The starting design was an antibody Fv that sat across a loop and a neighbouring helix of its target, a DUF3606 domain-containing protein from Burkholderiales. All structures and binding effects described here were computed, not measured in experiments.

Target sequence: MQGDLTGDSPDIKPRTPDDVLRVQLDEPWQTDYWCAQFFCTPDQLSAAVATVGVMAADVHNHLKVMRP

Starting design: VH: QVQLPESGPRLVKPSETLSLTCSVSGESINSDIYTWTWIRQHPGKGLEWIGNIYRSGKAVYSPSLKTRLTISIDTSKNQFYLRLNSATAADTAVYYCARILIELIGGIPTGDYMDVWGQGTTVTVSS VL: DIVMTQSPLSLPVTPGEPASISCRSSQSLLLSNGNNMLDWYLQKPGQSPQLLIYLASNRASGVPDRFSGSGSGTYFTLKISRVEAEDVGVYYCMQSRQLPYTFGQGTKVEIK

Predicted starting complex, target first:
Amino acid sequence: MQGDLTGDSPDIKPRTPDDVLRVQLDEPWQTDYWCAQFFCTPDQLSAAVATVGVMAADVHNHLKVMRP
Amino acid sequence: QVQLPESGPRLVKPSETLSLTCSVSGESINSDIYTWTWIRQHPGKGLEWIGNIYRSGKAVYSPSLKTRLTISIDTSKNQFYLRLNSATAADTAVYYCARILIELIGGIPTGDYMDVWGQGTTVTVSS
Amino acid sequence: DIVMTQSPLSLPVTPGEPASISCRSSQSLLLSNGNNMLDWYLQKPGQSPQLLIYLASNRASGVPDRFSGSGSGTYFTLKISRVEAEDVGVYYCMQSRQLPYTFGQGTKVEIK
């Protein structure tokens, strides 16, 4: 029997981090999330975290200051 | 009106597991802006953070307790839990659950703080 | 870990007089947005802690305006402009800038 192919789809909303105060980059989807939030590339994001630490407010400010 | 009563056995024998429940009433535990936490207070001493639990089921733990500690959540029961294995007399304390509110400005998290606390439950670890 | 140090640890007061409690952190609690991730909690006798001040200087809902918080970086102060009998208890500062969260030792305020 061919079942209903419209089965339950997961919510398509972008996955959000558990701790939104701290930038974690352990999984590719986390990098995608923060790059979208901060309008930056993965390399820019990694460099920012290395420079100012993991607090989202500090990373965001660093990336804003670095934009020409 | 949000309340966070703690419950569980008040006396635990050494080497056994300390287990507590926080029952959240007045709102859903499944929230975008709240994180749920456990805090304890040893007799005659100050406050010690134990760990946080997120609605996803992921937890973060105090390094001093991490090897013995499990924090879990059941959103369908609106409850979250503390399990501390291999209890010793040093685990005797008043245990609190609390709600952490995440503050956002312009979509950017700007801080968090524990805005609602349970009444606390005393757990004694003794033979 | 960020160490939080309160002073004094015991503070006897006369009703109607001011009170001041200090809190020092071993590392800066300041974010680049200007917020300090430091909160003050009050634990009245026989009660659980309650939020008093958040992010160094903001009064929590229902907290009287005789309470004020100030400071930045590594040094913070809680002031009570005129102490009332209901203000007795233990005052704790807490930092949330870095995990693990850490509390000061507490300052016991009592009527002399």

Numbering is sequential along each chain. The heavy chain mainly covered the target loop. Heavy Tyr54 lay against target Asp18 and Asp19, heavy Ser56 hydrogen-bonded to target Asp18, and CDR-H3 covered the hydrophobic target Val20 and Leu21. The light chain held target Arg22 through the backbone of light Ser96 and Arg97, and target Asp58, in the helix, through light Ser32 and Arg97.

The first variant combined heavy Tyr54Arg with light Leu31Val, Leu99Met and Tyr101Glu. Heavy Tyr54 had rested on target Asp18 and Asp19 and light Leu31 on target Met55, while the other two grazed target Arg22. Predicted affinity decreased. The new arginine hydrogen-bonded to the backbone of target Asp18, but the pose shifted. Heavy Asp112 gained a salt bridge to target Arg22, light Arg97 lost its bond to that residue, and heavy Ile102 and Ile108 left target Val20 and His60. The losses apparently outweighed the new polar contacts.

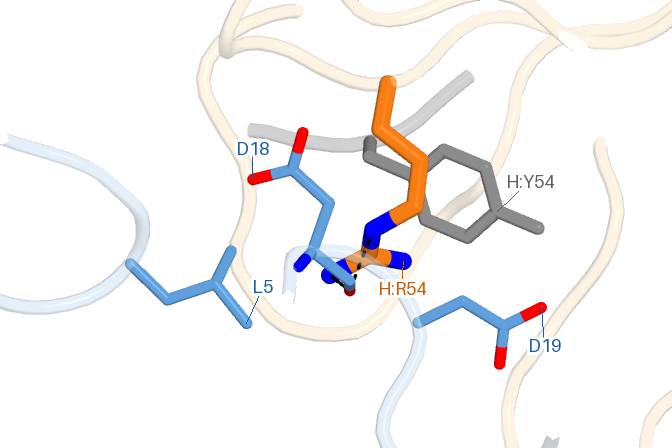
Heavy Tyr54Arg beside target Asp18 and Asp19, with the old side chain gray, the new one orange and target residues blue. Dashes in these pictures mark polar contacts in a single prediction; the text follows the consensus of the predictions, so the two can differ.

Heavy Ile108Tyr, light Leu31Tyr and light Ser96Thr replaced residues that had contacted target His60, Met55 and Arg22, respectively. The modelled interaction was weaker than in the starting design. No reliable pose emerged, although all three side chains grew, so crowding was a possible cause.

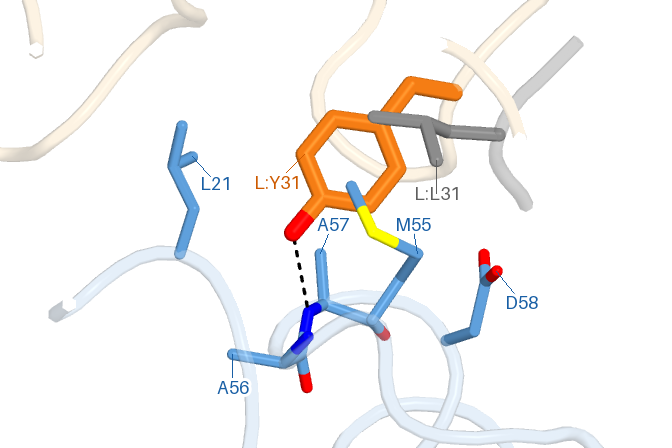
Light Leu31Tyr near target Met55, Ala57 and Asp58.

The next variant carried heavy Gly111Pro with light Ser32Arg, Asn33Asp and Leu99Pro. The serine had hydrogen-bonded to target Ala57 and Asp58, while the others only brushed target Leu21, Ala57 and Arg22. The calculation strongly disfavored it and left its placement uncertain. Arginine can pair with aspartate, but may have been too long for a site where serine bonded at close range.

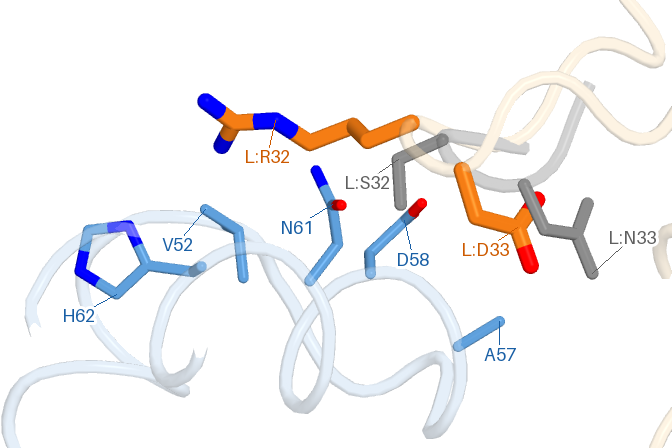
Light Ser32Arg and Asn33Asp near target Ala57, Asp58 and Asn61.

Light Ser32Tyr altered the same helix contact, alongside heavy Ser56Ala, Pro109Met and Gly111Tyr. Heavy Ser56 had bonded to target Asp18, the proline had covered target Val20 and Leu21, and the glycine had grazed the latter. Predicted affinity fell sharply. With no dependable structure, one plausible explanation was the removal of both small hydroxyl side chains serving the target aspartates.

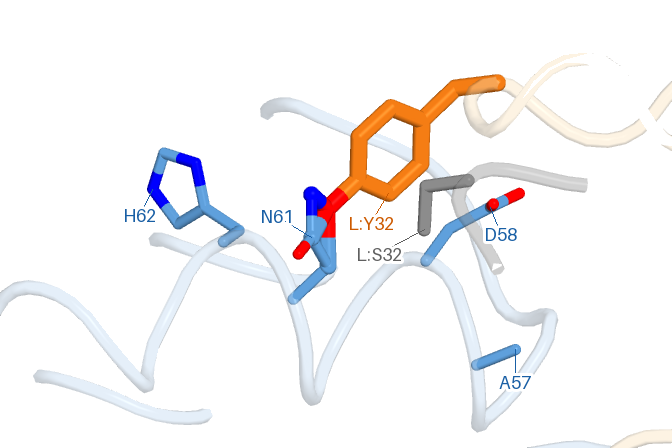
Light Ser32Tyr near target Ala57, Asp58 and Asn61.

Heavy Ile102Leu, Thr110Ile and Asp112Tyr all lay in CDR-H3. The isoleucine had touched target Val20, and the aspartate had lain against target Leu21, which the threonine barely reached. Predicted affinity increased, and this variant became the running best, with all three replacements carried forward. Heavy Tyr112 packed against target Asp19 and Leu21 and hydrogen-bonded to target Asp19 and Arg22, while the other two behaved like their predecessors. Elsewhere, light Leu31 and Asn33 settled against target Ala57, and heavy Ile108 and Pro109 lost their packing on target His60 and Leu21. Tyrosine probably suited this patch because it put a ring beside a leucine and removed a negative charge near an aspartate, although its contribution was not isolated.

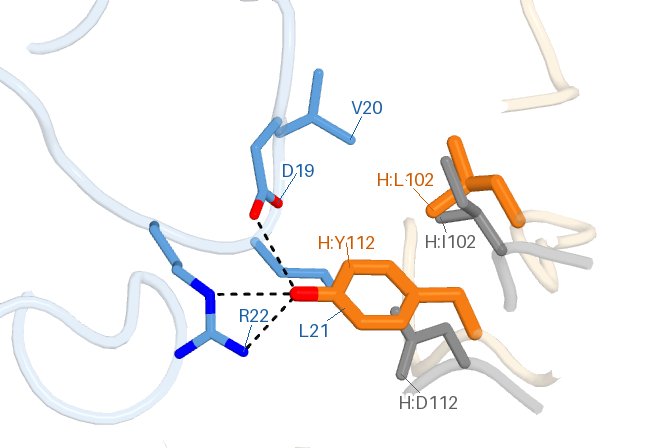
Heavy Asp112Tyr and Ile102Leu with target Asp19, Val20, Leu21 and Arg22.

On that background came heavy Tyr54Phe, Lys58Arg and Gly111Asp with light Ser96Lys. The tyrosine had covered target Asp18 and Asp19, and the serine backbone had bonded to target Arg22. The lysine had skimmed target Asp18 and Gln30, and the glycine target Leu21. The modelled interaction became much weaker, and no pose was clear. Like charges may have been unwelcome, with a new lysine near target Arg22 and a new aspartate near the acidic loop.

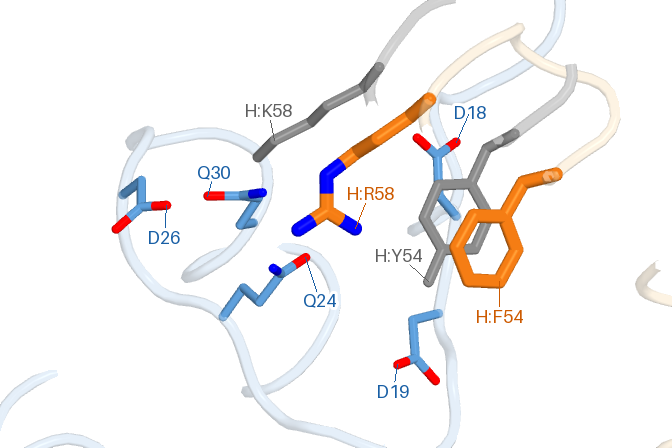
Heavy Tyr54Phe and Lys58Arg near target Asp18, Asp19 and Gln30.

Heavy Ile110Tyr and Gly111Lys, both at the edge of target Leu21, were combined with light Leu31Phe and Ser32Thr. The light-chain leucine had touched target Met55 and Ala57, and the serine target Asp58 and Asn61. This variant was strongly disfavored by the calculation, and its contacts could not be assigned. Threonine retains a hydroxyl, but its extra methyl, next to a bulkier phenylalanine, may have crowded the helix.

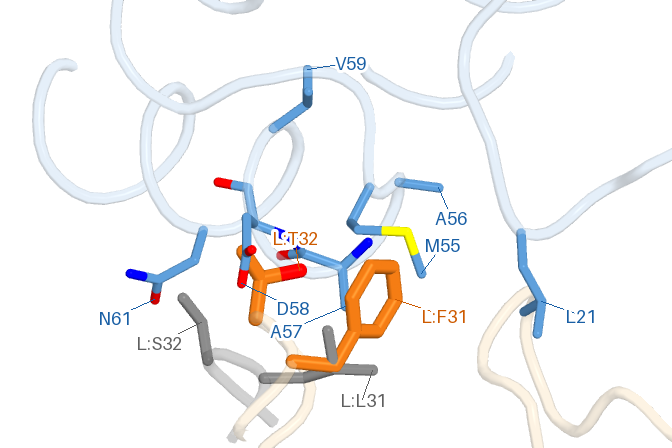
Light Ser32Thr and Leu31Phe, overlaid on the earlier pose, near target Met55, Asp58 and Asn61.

Light Leu31Phe appeared again with light Tyr101His and heavy Tyr112Met. The leucine had rested on target Met55 and Ala57, light Tyr101 had grazed target Arg22, and heavy Tyr112 had bridged target Asp19 and Arg22. A large decrease in predicted affinity followed. The geometry was unresolved, but methionine could hardly have reproduced the tyrosine's hydrogen bonds.

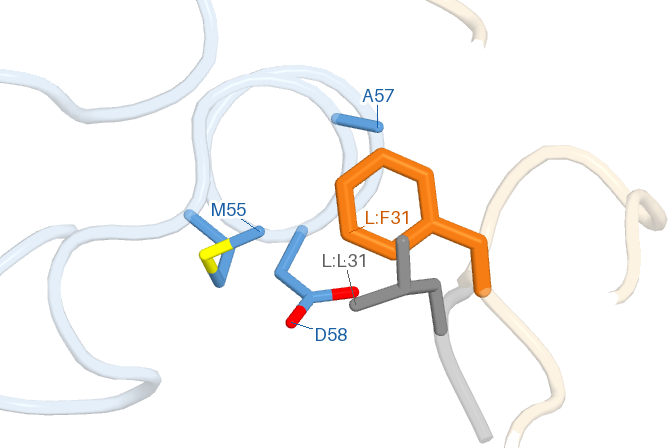
Light Leu31Phe beside target Met55, Ala57 and Asp58.

Heavy Ser56Leu and light Ser32Leu replaced the serines bonded to target Asp18 and Asp58, while heavy Leu102Lys replaced a contact with target Val20. The modelled interaction weakened greatly, with no trustworthy pose. Mismatched polarity was the likely reason, since the variant offered hydrocarbon to the carboxylates and a charge to the valine.

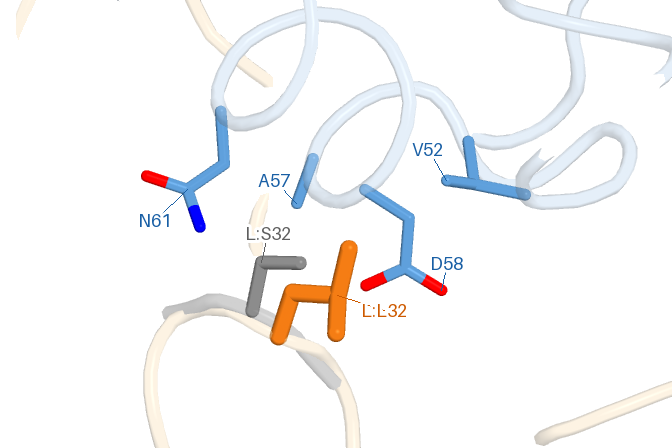
Light Ser32Leu near target Ala57, Asp58 and Asn61.

Heavy Tyr54Phe and Tyr112Phe took the hydroxyls off rings that together spanned target Asp18, Asp19, Leu21 and Arg22. Light Ser96Tyr accompanied them, at a backbone contact with target Arg22. Predicted affinity dropped steeply. The complex could not be placed with confidence, but the result was consistent with heavy Tyr112 needing its hydroxyl, or with limited room at light position 96.

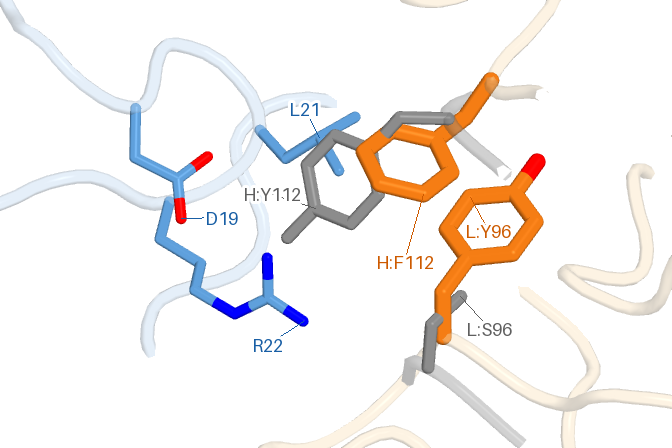
Heavy Tyr112Phe and light Ser96Tyr with target Asp19, Leu21 and Arg22.

Another variant joined heavy Gly111Trp, beside target Leu21, to light Leu31Arg and Arg97Ala. The light-chain leucine had covered target Met55 and Ala57, and the arginine had formed a salt bridge with target Asp58 and a backbone bond to target Arg22. The calculation disfavored it heavily and gave no settled structure. Alanine cannot form that salt bridge, and an arginine at light position 31 apparently did not compensate.

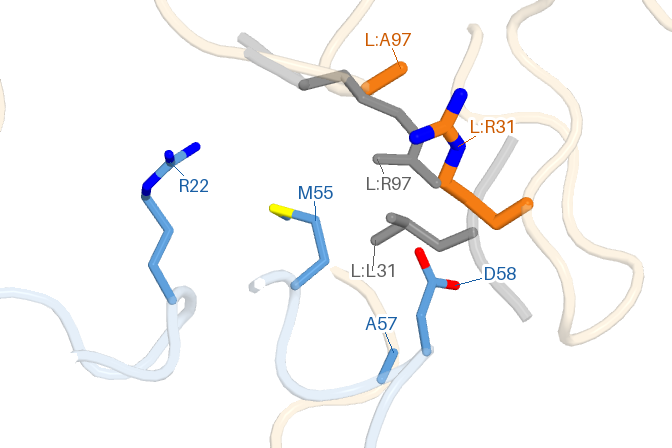
Light Leu31Arg and Arg97Ala near target Arg22, Met55 and Asp58.

Light Arg97Thr changed the same partner of target Asp58. It came with heavy Tyr112Phe, at the bridge between target Asp19 and Arg22, and heavy Lys58Phe, at a faint contact with target Asp18 and Gln30. Predicted affinity was far below that of the running best. Although the pose was uncertain, losing both the arginine's charge and the tyrosine's hydroxyl offered a reasonable explanation.

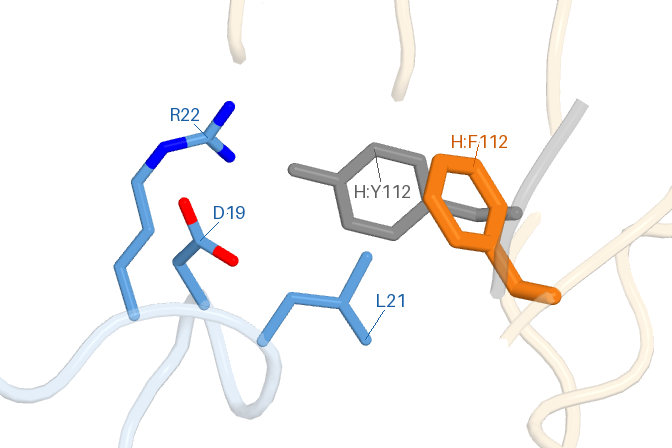
Heavy Tyr112Phe beside target Asp19, Leu21 and Arg22.

Heavy Ser56Asp was tried with light Leu31Met, Ser32Thr and Ser96Arg. The serines had bonded to target Asp18, Asp58 and Arg22, respectively, and the leucine had touched target Met55 and Ala57. The modelled interaction got much weaker, and no arrangement was convincing. Repulsion may have contributed, because an aspartate was introduced near target Asp18 and an arginine near target Arg22.

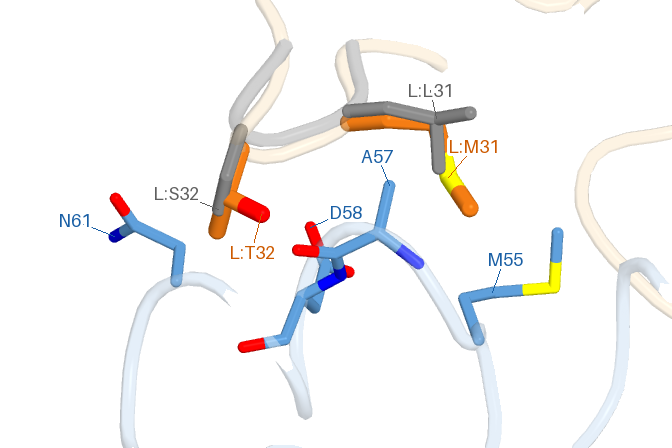
Light Ser32Thr and Leu31Met, superimposed on the earlier pose, with target Met55, Ala57 and Asp58.

Heavy Ser56Phe, heavy Leu102Arg and light Tyr101Gln changed a hydrogen-bond partner of target Asp18, a packing partner of target Val20 and a marginal neighbour of target Arg22. The combination was strongly disfavored by the calculation. Its contacts remained unknown, but the heavy-chain replacements plausibly put the wrong polarity at both sites.

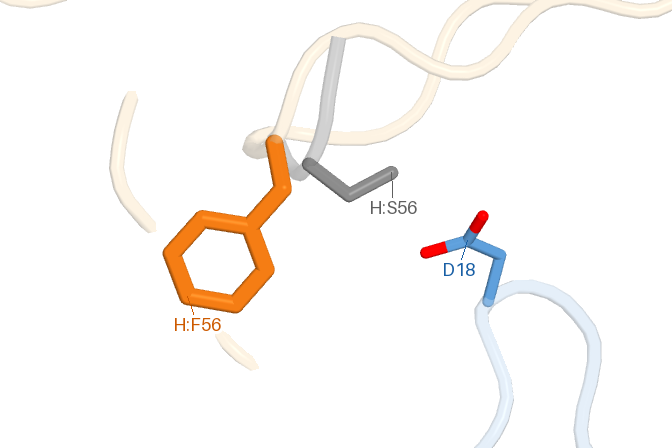
Heavy Ser56Phe, laid onto the earlier pose, beside target Asp18.

Heavy Ser31Gly and light Ala60Phe, at positions without lasting target contact, were combined with light Leu99Tyr and Tyr101Trp, where the old residues had only brushed target Arg22. The modelled interaction got stronger, and all four replacements passed into the new running best. Light Tyr99 now packed against target Arg22, light Trp101 still only grazed it, and the other two remained out of steady contact. An aromatic face suits arginine's flat, charged end, which made light Tyr99 the most visible explanation, though no variant tested it alone.

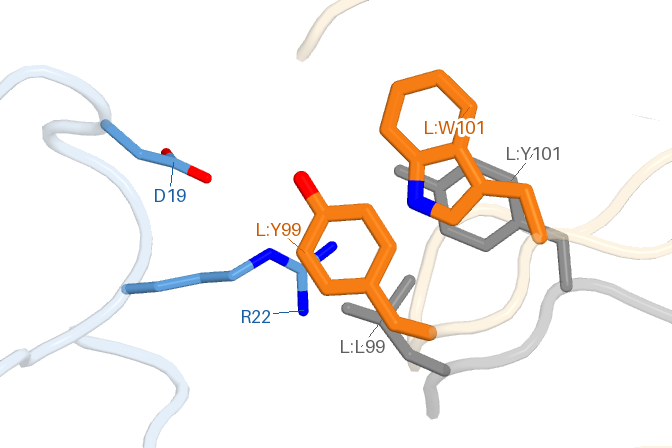
Light Leu99Tyr and Tyr101Trp near target Asp19 and Arg22.

From there, light Ser96Tyr and Tyr99His altered residues holding target Arg22, while heavy Ser56Thr and Gly111Ser altered the bond to target Asp18 and a slight contact with target Leu21. Predicted affinity decreased greatly, and the binding geometry was unclear. Histidine would offer the arginine a smaller ring, and the other three replacements may have added bulk where space was tight.

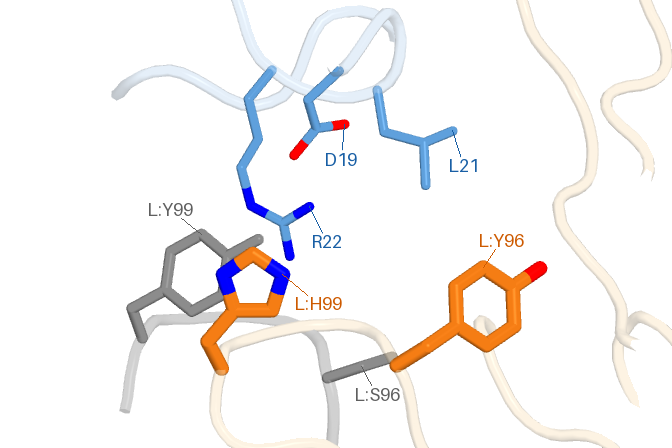
Light Ser96Tyr and Tyr99His with target Asp19, Leu21 and Arg22.

Heavy Ile33Lys, Tyr54Lys and Ser56Tyr came together. The isoleucine had made no steady contact, the tyrosine had lain on target Asp18 and Asp19, and the serine had bonded to target Asp18. The calculation strongly disfavored this variant and found no reliable pose. Positive charge near the acidic loop seemed unable to substitute for the fit of the original ring and small hydroxyl.

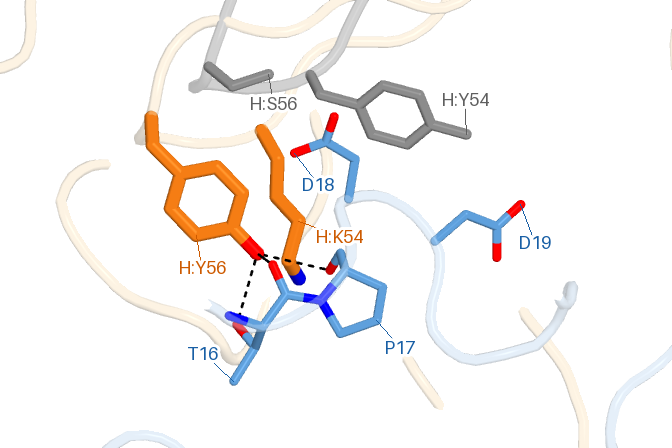
Heavy Ser56Tyr and Tyr54Lys near target Pro17, Asp18 and Asp19.

Heavy Arg55Asn and Leu104Phe, at positions lacking steady contact, accompanied heavy Ser56Phe and Ile110Trp. The serine had bonded to target Asp18, and the isoleucine had skimmed target Leu21. The modelled interaction was far weaker than that of the running best. No dependable contacts were available to explain this, though phenylalanine could not have kept the serine's hydrogen bond.

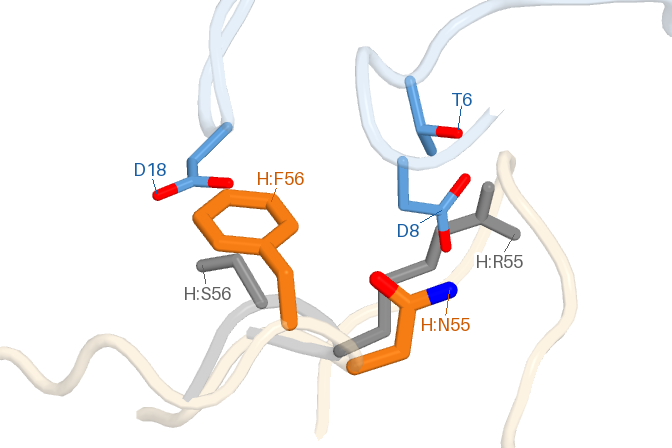
Heavy Ser56Phe and Arg55Asn, overlaid on the earlier pose, near target Thr6, Asp8 and Asp18.

The best design overall carried heavy Ser31Gly, Ile102Leu, Thr110Ile and Asp112Tyr with light Ala60Phe, Leu99Tyr and Tyr101Trp. Its predicted affinity was much higher than that of the starting design, and its interface was modelled with moderate confidence.

Final design: VH: QVQLPESGPRLVKPSETLSLTCSVSGESINGDIYTWTWIRQHPGKGLEWIGNIYRSGKAVYSPSLKTRLTISIDTSKNQFYLRLNSATAADTAVYYCARILLELIGGIPIGYYMDVWGQGTTVTVSS VL: DIVMTQSPLSLPVTPGEPASISCRSSQSLLLSNGNNMLDWYLQKPGQSPQLLIYLASNRFSGVPDRFSGSGSGTYFTLKISRVEAEDVGVYYCMQSRQYPWTFGQGTKVEIK

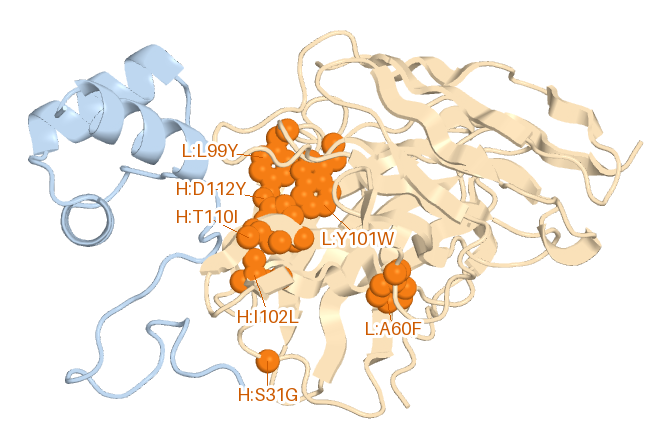
The final complex, with the target pale blue, the binder pale orange and side chains that differ from the start as orange spheres.

Because every variant changed several residues, preferences at single positions remained inferences. On the target loop, the predictions favored tyrosine at heavy 112 to link target Asp19 and Arg22, tyrosine at light 99 against target Arg22, and tyrosine at heavy 54 with serine at heavy 56 around target Asp18. They favored hydrophobic cover for target Val20 and Leu21, with leucine at heavy 102 and proline at heavy 109, and for target Met55, with leucine at light 31. Target Asp58 was best served by serine at light 32 and arginine at light 97.

The calculations disfavored variants that enlarged heavy Gly111 or light Ser96, replaced either aspartate-binding serine even with threonine, stripped the hydroxyl from heavy Tyr112, put a charge against target Val20, or brought like charges together. Overall, they favored keeping the small polar anchors intact and adding aromatic contact around target Arg22.